Designing a nanobody against acyl carrier protein

The most distinctive residue of this site is a serine at the start of a helix, set between an aspartate and a leucine. In acyl carrier proteins, this serine bears the phosphopantetheine arm that holds growing acyl chains. Our binder is a nanobody, numbered sequentially along its chain and not by an antibody scheme. Every structure and every change in binding described here comes from computation, with nothing measured at the bench.

Target sequence: MSYVEAIAQVVSERTGYKAEDITADHTFAELGIDSLDTVELMMALEDVLGFEIELDQAVRTVGELDAFLQGMQG

Starting nanobody: EVQLVESGGGLVQPGGSLRLSCAASGYPFSEIAHGWYRQAPGKGREFVAAIDDRGRTLYADSVKGRFTISRDNSKNTVYLQMNSLRAEDTAVYYCAAIIVPEGLIMYWGQGTQVTVSS

A model of the two together, with the target as the first chain:
């Protein structure tokens, strides 16, 4: 299951970007995500997805976070 | 080498208080956001509190009004003041460094045990 749409929605709520303009290729740096935005992003994603997210590697893009989340679910 | 060492955990009765410390080294501490997470037996790790380089804070709803995160850049240390502790707060508490400039990455300490029991 892809999580890109959920990630894009959560990012759009914390930045000036529209969810429809956010793609898997975007880096979080390009989207202006700061450290507290990261925490809120993860909390919001946990709430939407129904499981805890334990990042143990660097993820730079929306697509990399999606792949990480898919790996957590198997 | 990034290093995070938690301390201050222990056994405390419900309604009690503890202050956790997280000593950090190996990175520009004053420029980096930090957080506290916890993991109860049989559960996943959950967010507790975070503080950024500008002193802005964020708390999980379950701890708002009871826990306070703070930082001391002169000591490279993050603190978590835990008041009005409940049995549900029993967990291993982890300090984290939240580094974002080139990607999302979190470094974790080894944790300190907090046990709230009669």
């Amino acid at each position: 299951m892809s999580y890109v749409e959920a990630i894009a929605q959560v990012v759009s709520e914390r930045t000036g970007y529209k969810a429809e303009d956010i793609t898997a290729d975007h880096t979080f740096a390009e989207l202006g995500i700061d450290s507290l935005d990261t925490v809120e992003l993860m909390m919001a994603l946990e709430d939407v997805l129904g499981f805890e997210i334990e990042l143990d590697q660097a993820v730079r893009t929306v697509g990399e976070l999606d792949a990480f989340l898919q790996g957590m679910q198997g | 080498e990034v290093q995070l060492v938690e301390s201050g955990g222990g056994l405390v009765q419900p309604g009690g208080s503890l202050r956790l410390s997280c000593a950090a080294s190996g990175y520009p501490f004053s420029e980096i956001a930090h957080g506290w997470y916890r993991q109860a037996p049989g559960k996943g790790r959950e967010f507790v509190a975070a503080i950024d380089d500008r002193g802005r804070t964020l708390y999980a709803d379950s701890v708002k009004g009871r826990f306070t995160i703070s930082r001391d850049n002169s000591k490279n240390t993050v603190y978590l003041q835990m008041n009005s502790l409940r049995a549900e707060d029993t967990a291993v508490y982890y300090c984290a460094a939240i580094i974002v400039p080139e990607g999302l990455i979190m470094y974790w300490g080894q944790g300190t045990q907090v046990t709230v029991s009669s």

The serine is the target's S35, and its helix also presents L36, T38, V39 and M43. Acidic D34 lies just before the helix, and a loop running from E52 to R60 forms the other side of the site. At the start, the binder's CDR2 meets D34, L36, V39 and E40, while CDR3 reaches from S35 and T38 across to the loop. Framework residues contribute too, with F47 against the helix and R45 against the loop. Each step edits the working design, meaning the best so far, and is compared with it.

Step 1. The edits are V100S, P101G and G103V, all in CDR3. V100 rests against the target's S35 and T38, P101 has no steady partner, and G103 only grazes V59 and R60. In complex with the target, this variant is predicted to be affinity-enhancing, and it becomes the working design. S100 lies against the target's D34 and S35 and hydrogen bonds to the backbone of I33 and D34. G101 brushes A29 and V103 settles against A58 and R60, although the binder's L104 loses touch with T38. A hydroxyl plausibly suits the exposed backbone where the helix begins, and valine adds surface that glycine lacks, but the three edits share the credit.

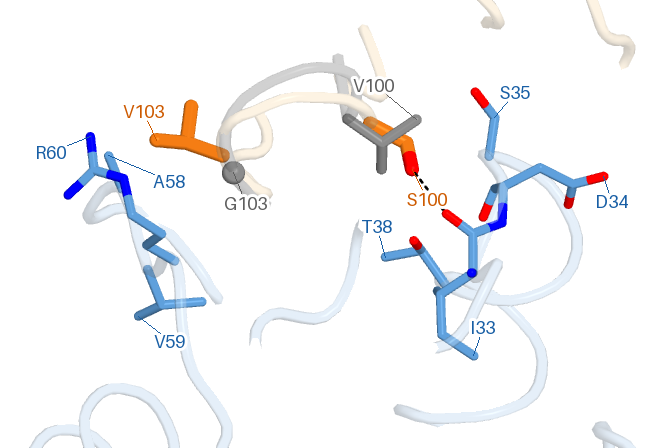
V100S and G103V beside the target's I33 to S35 and A58 to R60, with old side chains in gray, new ones in orange and target residues in blue. Here and below, any dashes link polar atoms that lie close in one sampled model; only those that persist from model to model count as bonds in the text.

Step 2. The binder is altered by A33G in CDR1, where alanine makes only glancing contact with the target's S35. Its predicted grip is thereby greatly tightened, and the edit is kept. G33 touches S35 just as lightly, so the differences lie elsewhere. The binder's R45 gains a salt bridge to E54, L104 reaches the target's I33, and S100 now hydrogen bonds to the backbone of S35 and no longer to that of I33. Removing the methyl group may let the surrounding loops seat better.

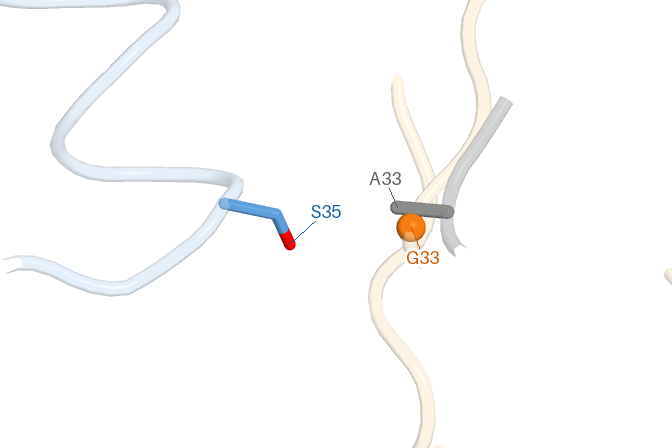
A33G next to the target's S35.

Step 3. S100V restores the original valine, replacing a serine that touches the target's D34 and bonds to the backbone of S35. On a first pass, this seems to hurt predicted binding, so serine stays. Valine lies against D34 and S35 but cannot make the hydrogen bond. The binder's L104 trades I33 for T38 and L55, I98 loses V39, and M106 loses its backbone hydrogen bond to L55. This isolated reversal suggests that the small polar side chain helps hold CDR3 in position.

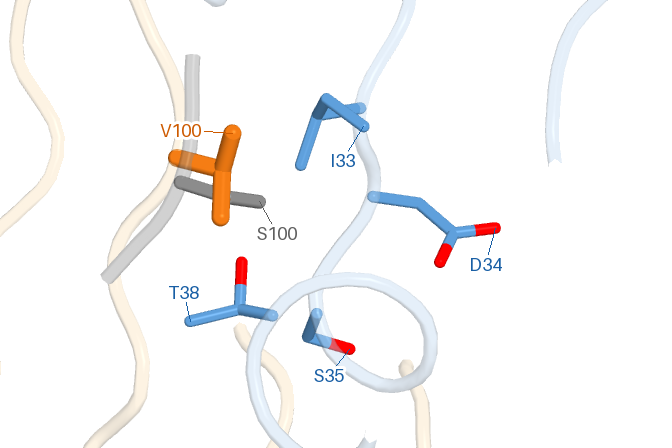
S100V with the target's I33, D34, S35 and T38.

Step 4. I98E changes a CDR3 isoleucine that sits against S35, T38 and V39 on the target's helix. Carrying it, the binder forms a predicted interaction far weaker than that of the working design, and the edit is dropped. The modelled complex is too uncertain for any new contacts to be read. A likely reason is that a carboxylate is costly to bury against a largely nonpolar patch, particularly on an acidic target.

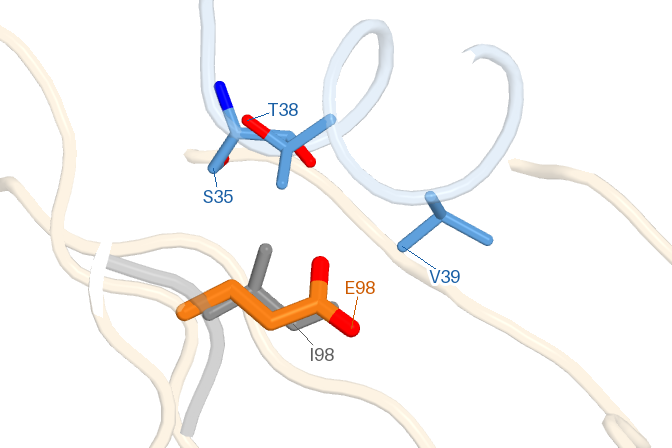
I98E with the target's S35, T38 and V39.

Step 5. This step pairs D52R in CDR2 with I105M in CDR3. The binder's D52 touches L36 and sits near the like charge of D34, while I105 lies along the target's D56, Q57 and A58. The pair is computed to reduce affinity and is set aside. R52 keeps the L36 contact and forms a salt bridge with D34, and M105 touches the same residues as isoleucine did. These contacts do not explain the loss, and neither edit can be singled out. Replacing an apparent repulsion with a salt bridge does not guarantee a better design.

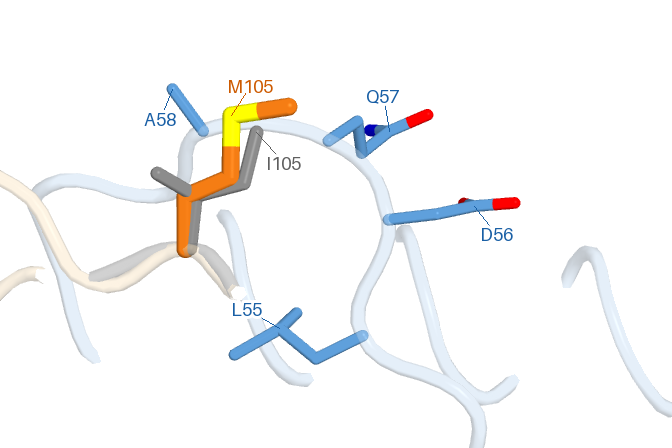
I105M along the target's L55 to A58.

Step 6. V103L lengthens the binder side chain that leans on the target's A58 and R60. The modelled hold on the target loosens, so valine remains. Leucine reaches the same residues, and the contacts offer no clear explanation. Its shape may fit less well here, but one substitution cannot establish a size limit.

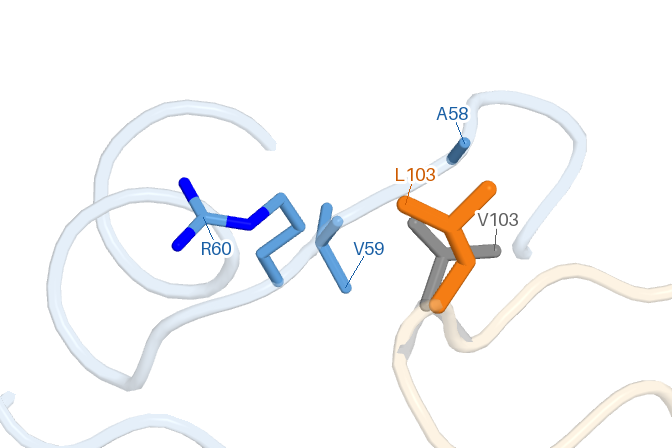
V103L beside the target's A58, V59 and R60.

Step 7. I98T puts a smaller, more polar residue in place of the isoleucine that covers the target's S35, T38 and V39. At a glance, predicted binding suffers badly, and I98 is retained. Threonine still meets S35 and T38 but falls short of V39, and the binder's L58 loses V39 as well. Together with step 4, this suggests that the position needs a hydrophobic side chain with enough reach to cover the helix face.

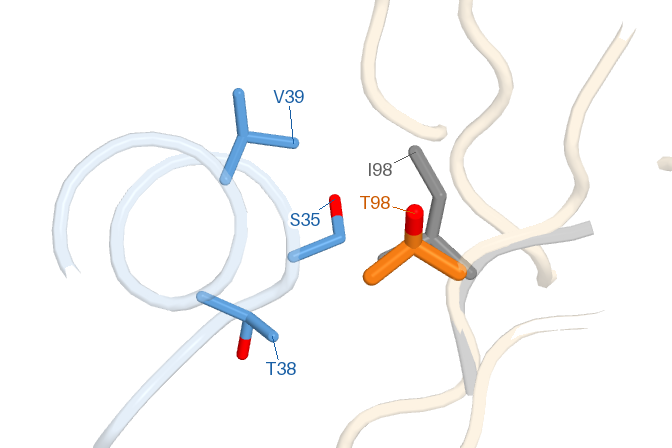
I98T against the target's S35, T38 and V39.

Step 8. A50N changes a CDR2 alanine that only skims the target's L36 and V39. With this edit, the computed interaction is much weaker than the working design's, and alanine stays. Asparagine presses against V39, while the binder's L58 loses its own contact with that residue. The polar amide probably suits this greasy spot poorly and may disturb the neighboring packing.

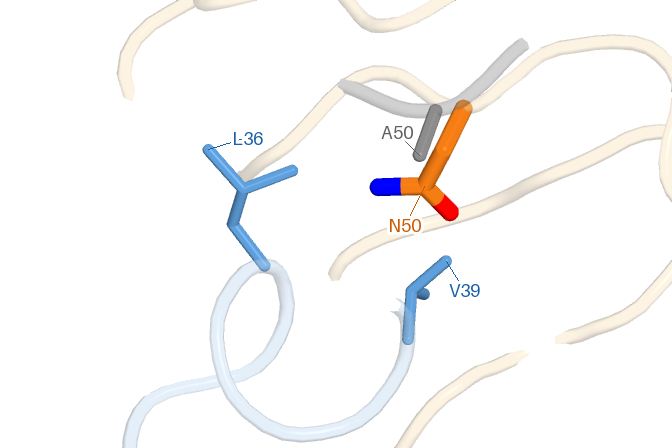
A50N near the target's L36 and V39.

Step 9. V103Y and I105R both face the target's loop, where valine touches A58 and R60 and isoleucine touches D56, Q57 and A58. The variant is predicted to enhance affinity, and both edits enter the working design. Each new side chain keeps its predecessor's partners, and R105 adds a hydrogen bond to the backbone of D56. Arginine can lay its long stem along a loop while its tip donates hydrogen bonds, and its charge may suit the acidic surroundings. Tyrosine offers a broad face to R60, but this step cannot separate the two contributions.

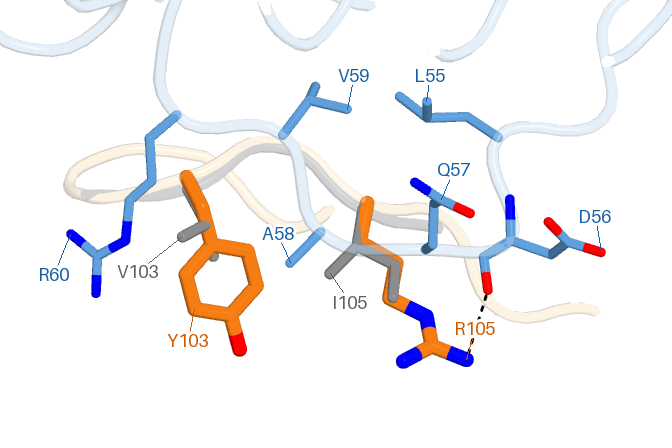
I105R and V103Y along the target's L55 to R60.

Step 10. The binder receives R56D, I98K and Y103W. Its R56 forms a salt bridge with the target's D34, I98 covers S35, T38 and V39, and Y103 rests on A58 and R60. The predicted grip is sharply loosened, and none of the edits is kept. No reliable binding arrangement emerges, so any explanation rests on chemistry alone. Aspartate would turn an attraction to D34 into a repulsion, and lysine would put charge on the hydrophobic patch. Either could be enough, which leaves the effect of tryptophan unknown.

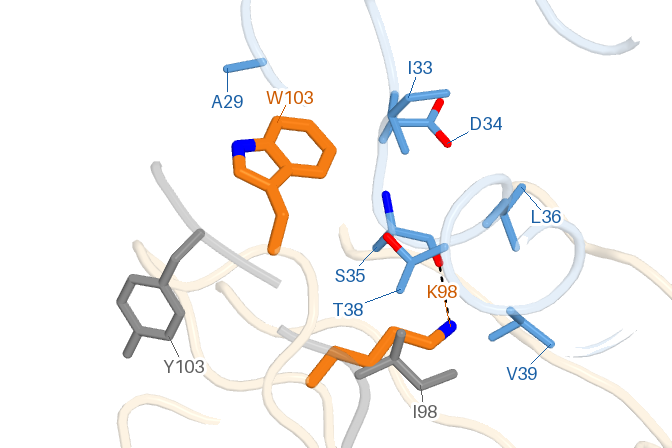
Y103W and I98K with the target's A29, I33 to L36, T38 and V39.

Step 11. I51F is combined with Y103F. I51 in CDR2 makes faint contact with the target's L36, and Y103 lies against A58 and R60. The quick reading is that predicted binding falls, so the working design stands. F51 merely brushes S35 and L36, while F103 keeps the tyrosine's partners. The cost could come from fitting a ring into CDR2 or from losing the hydroxyl, and the contacts do not settle which.

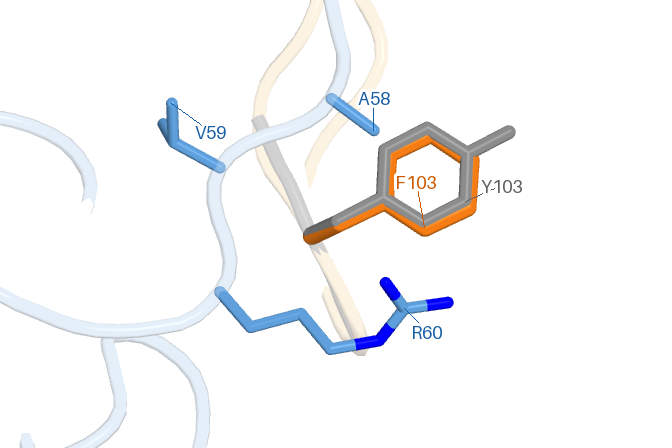
Y103F beside the target's A58, V59 and R60.

Step 12. The edits are E102G, Y103G and R105I. The binder's E102 forms a salt bridge with R60, Y103 touches A58 and R60, and R105 follows D56 to A58 while bonding to the D56 backbone. Carrying all three, the binder is expected to interact far more weakly than the working design, and they are discarded. Both glycines scarcely reach the target, and I105 keeps the packing without the hydrogen bond. Losing charge pairing, surface and a hydrogen bond along the same loop plausibly adds up, though the shares are unknown.

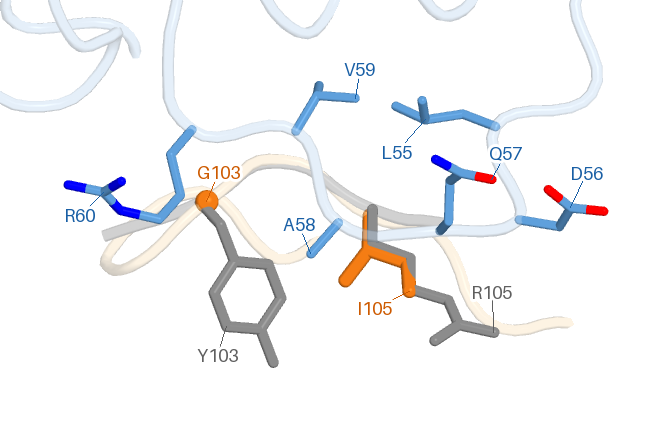
R105I and Y103G along the target's L55 to R60.

Step 13. S100V and R105I replace binder residues that hydrogen bond to the target's backbone, at S35 and D56 respectively. This combination is predicted to reduce affinity greatly and is not adopted. Both bonds disappear, and of the arginine's partners I105 keeps only A58. Elsewhere, the binder's R45 loses a backbone hydrogen bond to E52, I98 loses V39 and L104 loses I33. A new bond from W108 to the L55 backbone apparently does not compensate. The scattered changes suggest that CDR3 shifts when both polar anchors go.

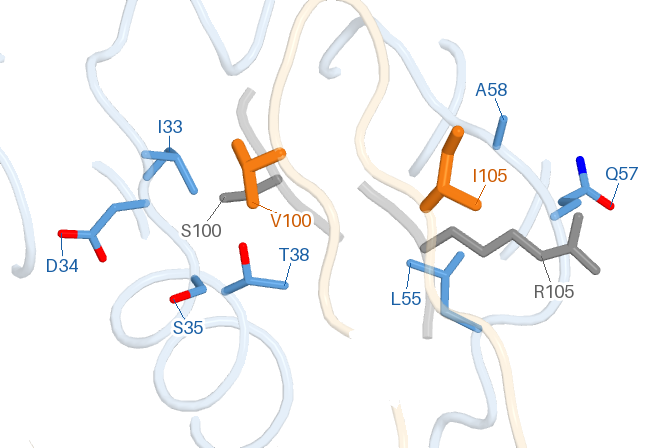
S100V and R105I with the target's I33 to S35, T38, L55, Q57 and A58.

Step 14. R105S alone shortens the binder side chain that runs along D56, Q57 and A58 and bonds to the D56 backbone. The modelled grip becomes far looser, so arginine stays. Serine touches only A58, and backbone hydrogen bonds from the binder's R45 to E52 and from M106 to L55 vanish too. Polarity alone seems insufficient here. The position probably needs length to lie along the loop and support the neighboring bonds.

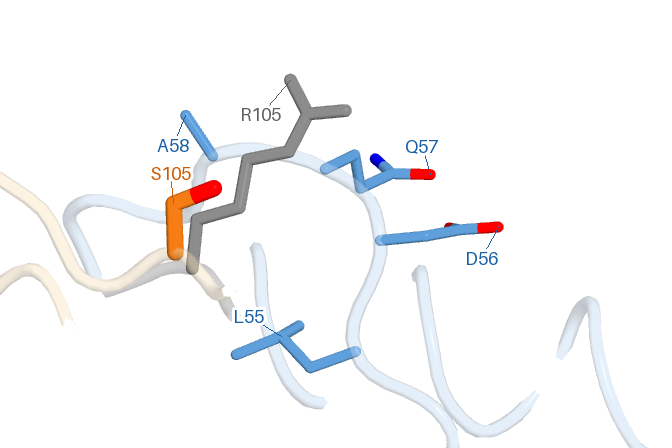
R105S along the target's L55 to A58.

Step 15. A50T revisits the binder alanine that lightly contacts the target's L36 and V39. On a first look, the edit seems neutral for predicted binding, and the working design keeps alanine. Threonine makes fuller contact with V39 for no evident gain. Since asparagine also reaches V39 and fares far worse, shape and polarity probably matter more than contact itself. Threonine is more compact and can offer a methyl group to the valine.

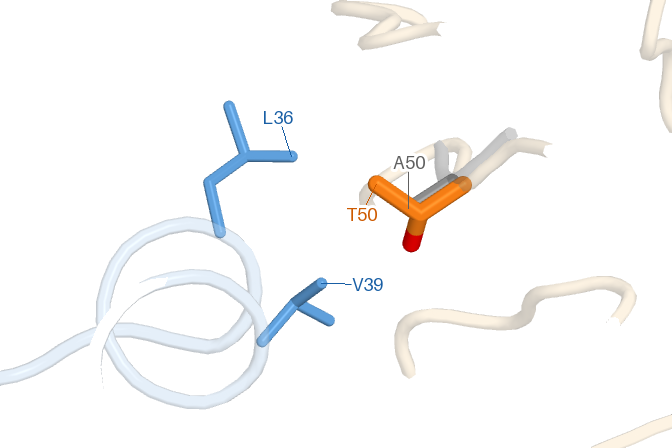
A50T near the target's L36 and V39.

Step 16. The edits are S100V, Y103F and L104Y. S100 touches the target's D34 and bonds to the S35 backbone, and Y103 rests on A58 and R60. L104 nestles among F28, I33, T38 and V59, with a backbone hydrogen bond to V59. The resulting interaction is computed to be far weaker than the working design's, and the edits are left out. V100 touches only S35, while F103 keeps its partners. Y104 retains T38 and V59, including the backbone bond, but exchanges F28 and I33 for M42 and L55. The binder's I98 loses T38 and V39, and R45 loses its bond to E52. Tyrosine may be too large for the leucine's niche, but S100V is already unfavorable alone, so the blame cannot be assigned cleanly.

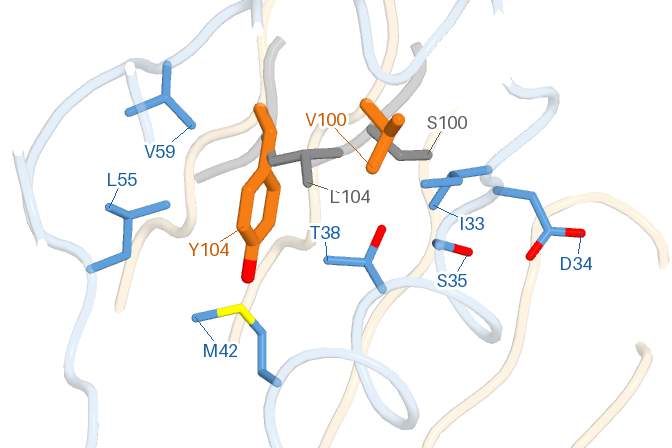
L104Y and S100V with the target's I33 to S35, T38, M42, L55 and V59.

The best design overall is the one from step 9, carrying A33G, V100S, P101G, G103Y and I105R relative to the start. It is predicted to bind far better than the starting nanobody, and its interface is modelled with confidence.

Final nanobody: EVQLVESGGGLVQPGGSLRLSCAASGYPFSEIGHGWYRQAPGKGREFVAAIDDRGRTLYADSVKGRFTISRDNSKNTVYLQMNSLRAEDTAVYYCAAIISGEYLRMYWGQGTQVTVSS

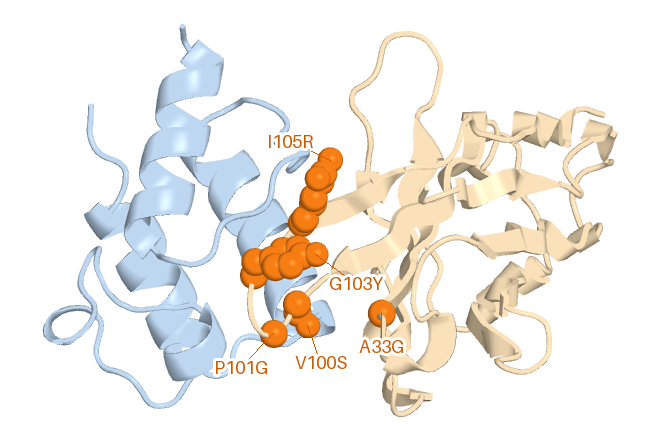
The whole final complex, with the target in pale blue, the binder in pale orange and side chains that differ from the start as orange spheres.

On the target's helix, the predictions favor hydrophobic cover, with the binder's I98 over S35, T38 and V39, flanked by F47 and L58. Where that helix begins, they favor serine at binder position 100 to bond with the backbone, and glycine at binder position 33. The binder's L104 fills the niche by F28, I33 and V59, and its R56 pairs with D34, although neither is tested alone.

Along the target's loop, the predictions favor a long hydrogen bond donor at binder position 105, with arginine in the best design. Y103 and E102 attend to R60, while R45, L104 and M106 bond to the loop's backbone. The support for tyrosine and glutamate comes only from combined edits.

The predictions argue against charged or small polar residues at binder position 98, asparagine at 50, valine at 100, leucine in place of valine at 103, and serine at 105. Overall, they favor a binder that keeps the helix face under hydrophobic side chains and anchors itself to the target's backbone on both sides.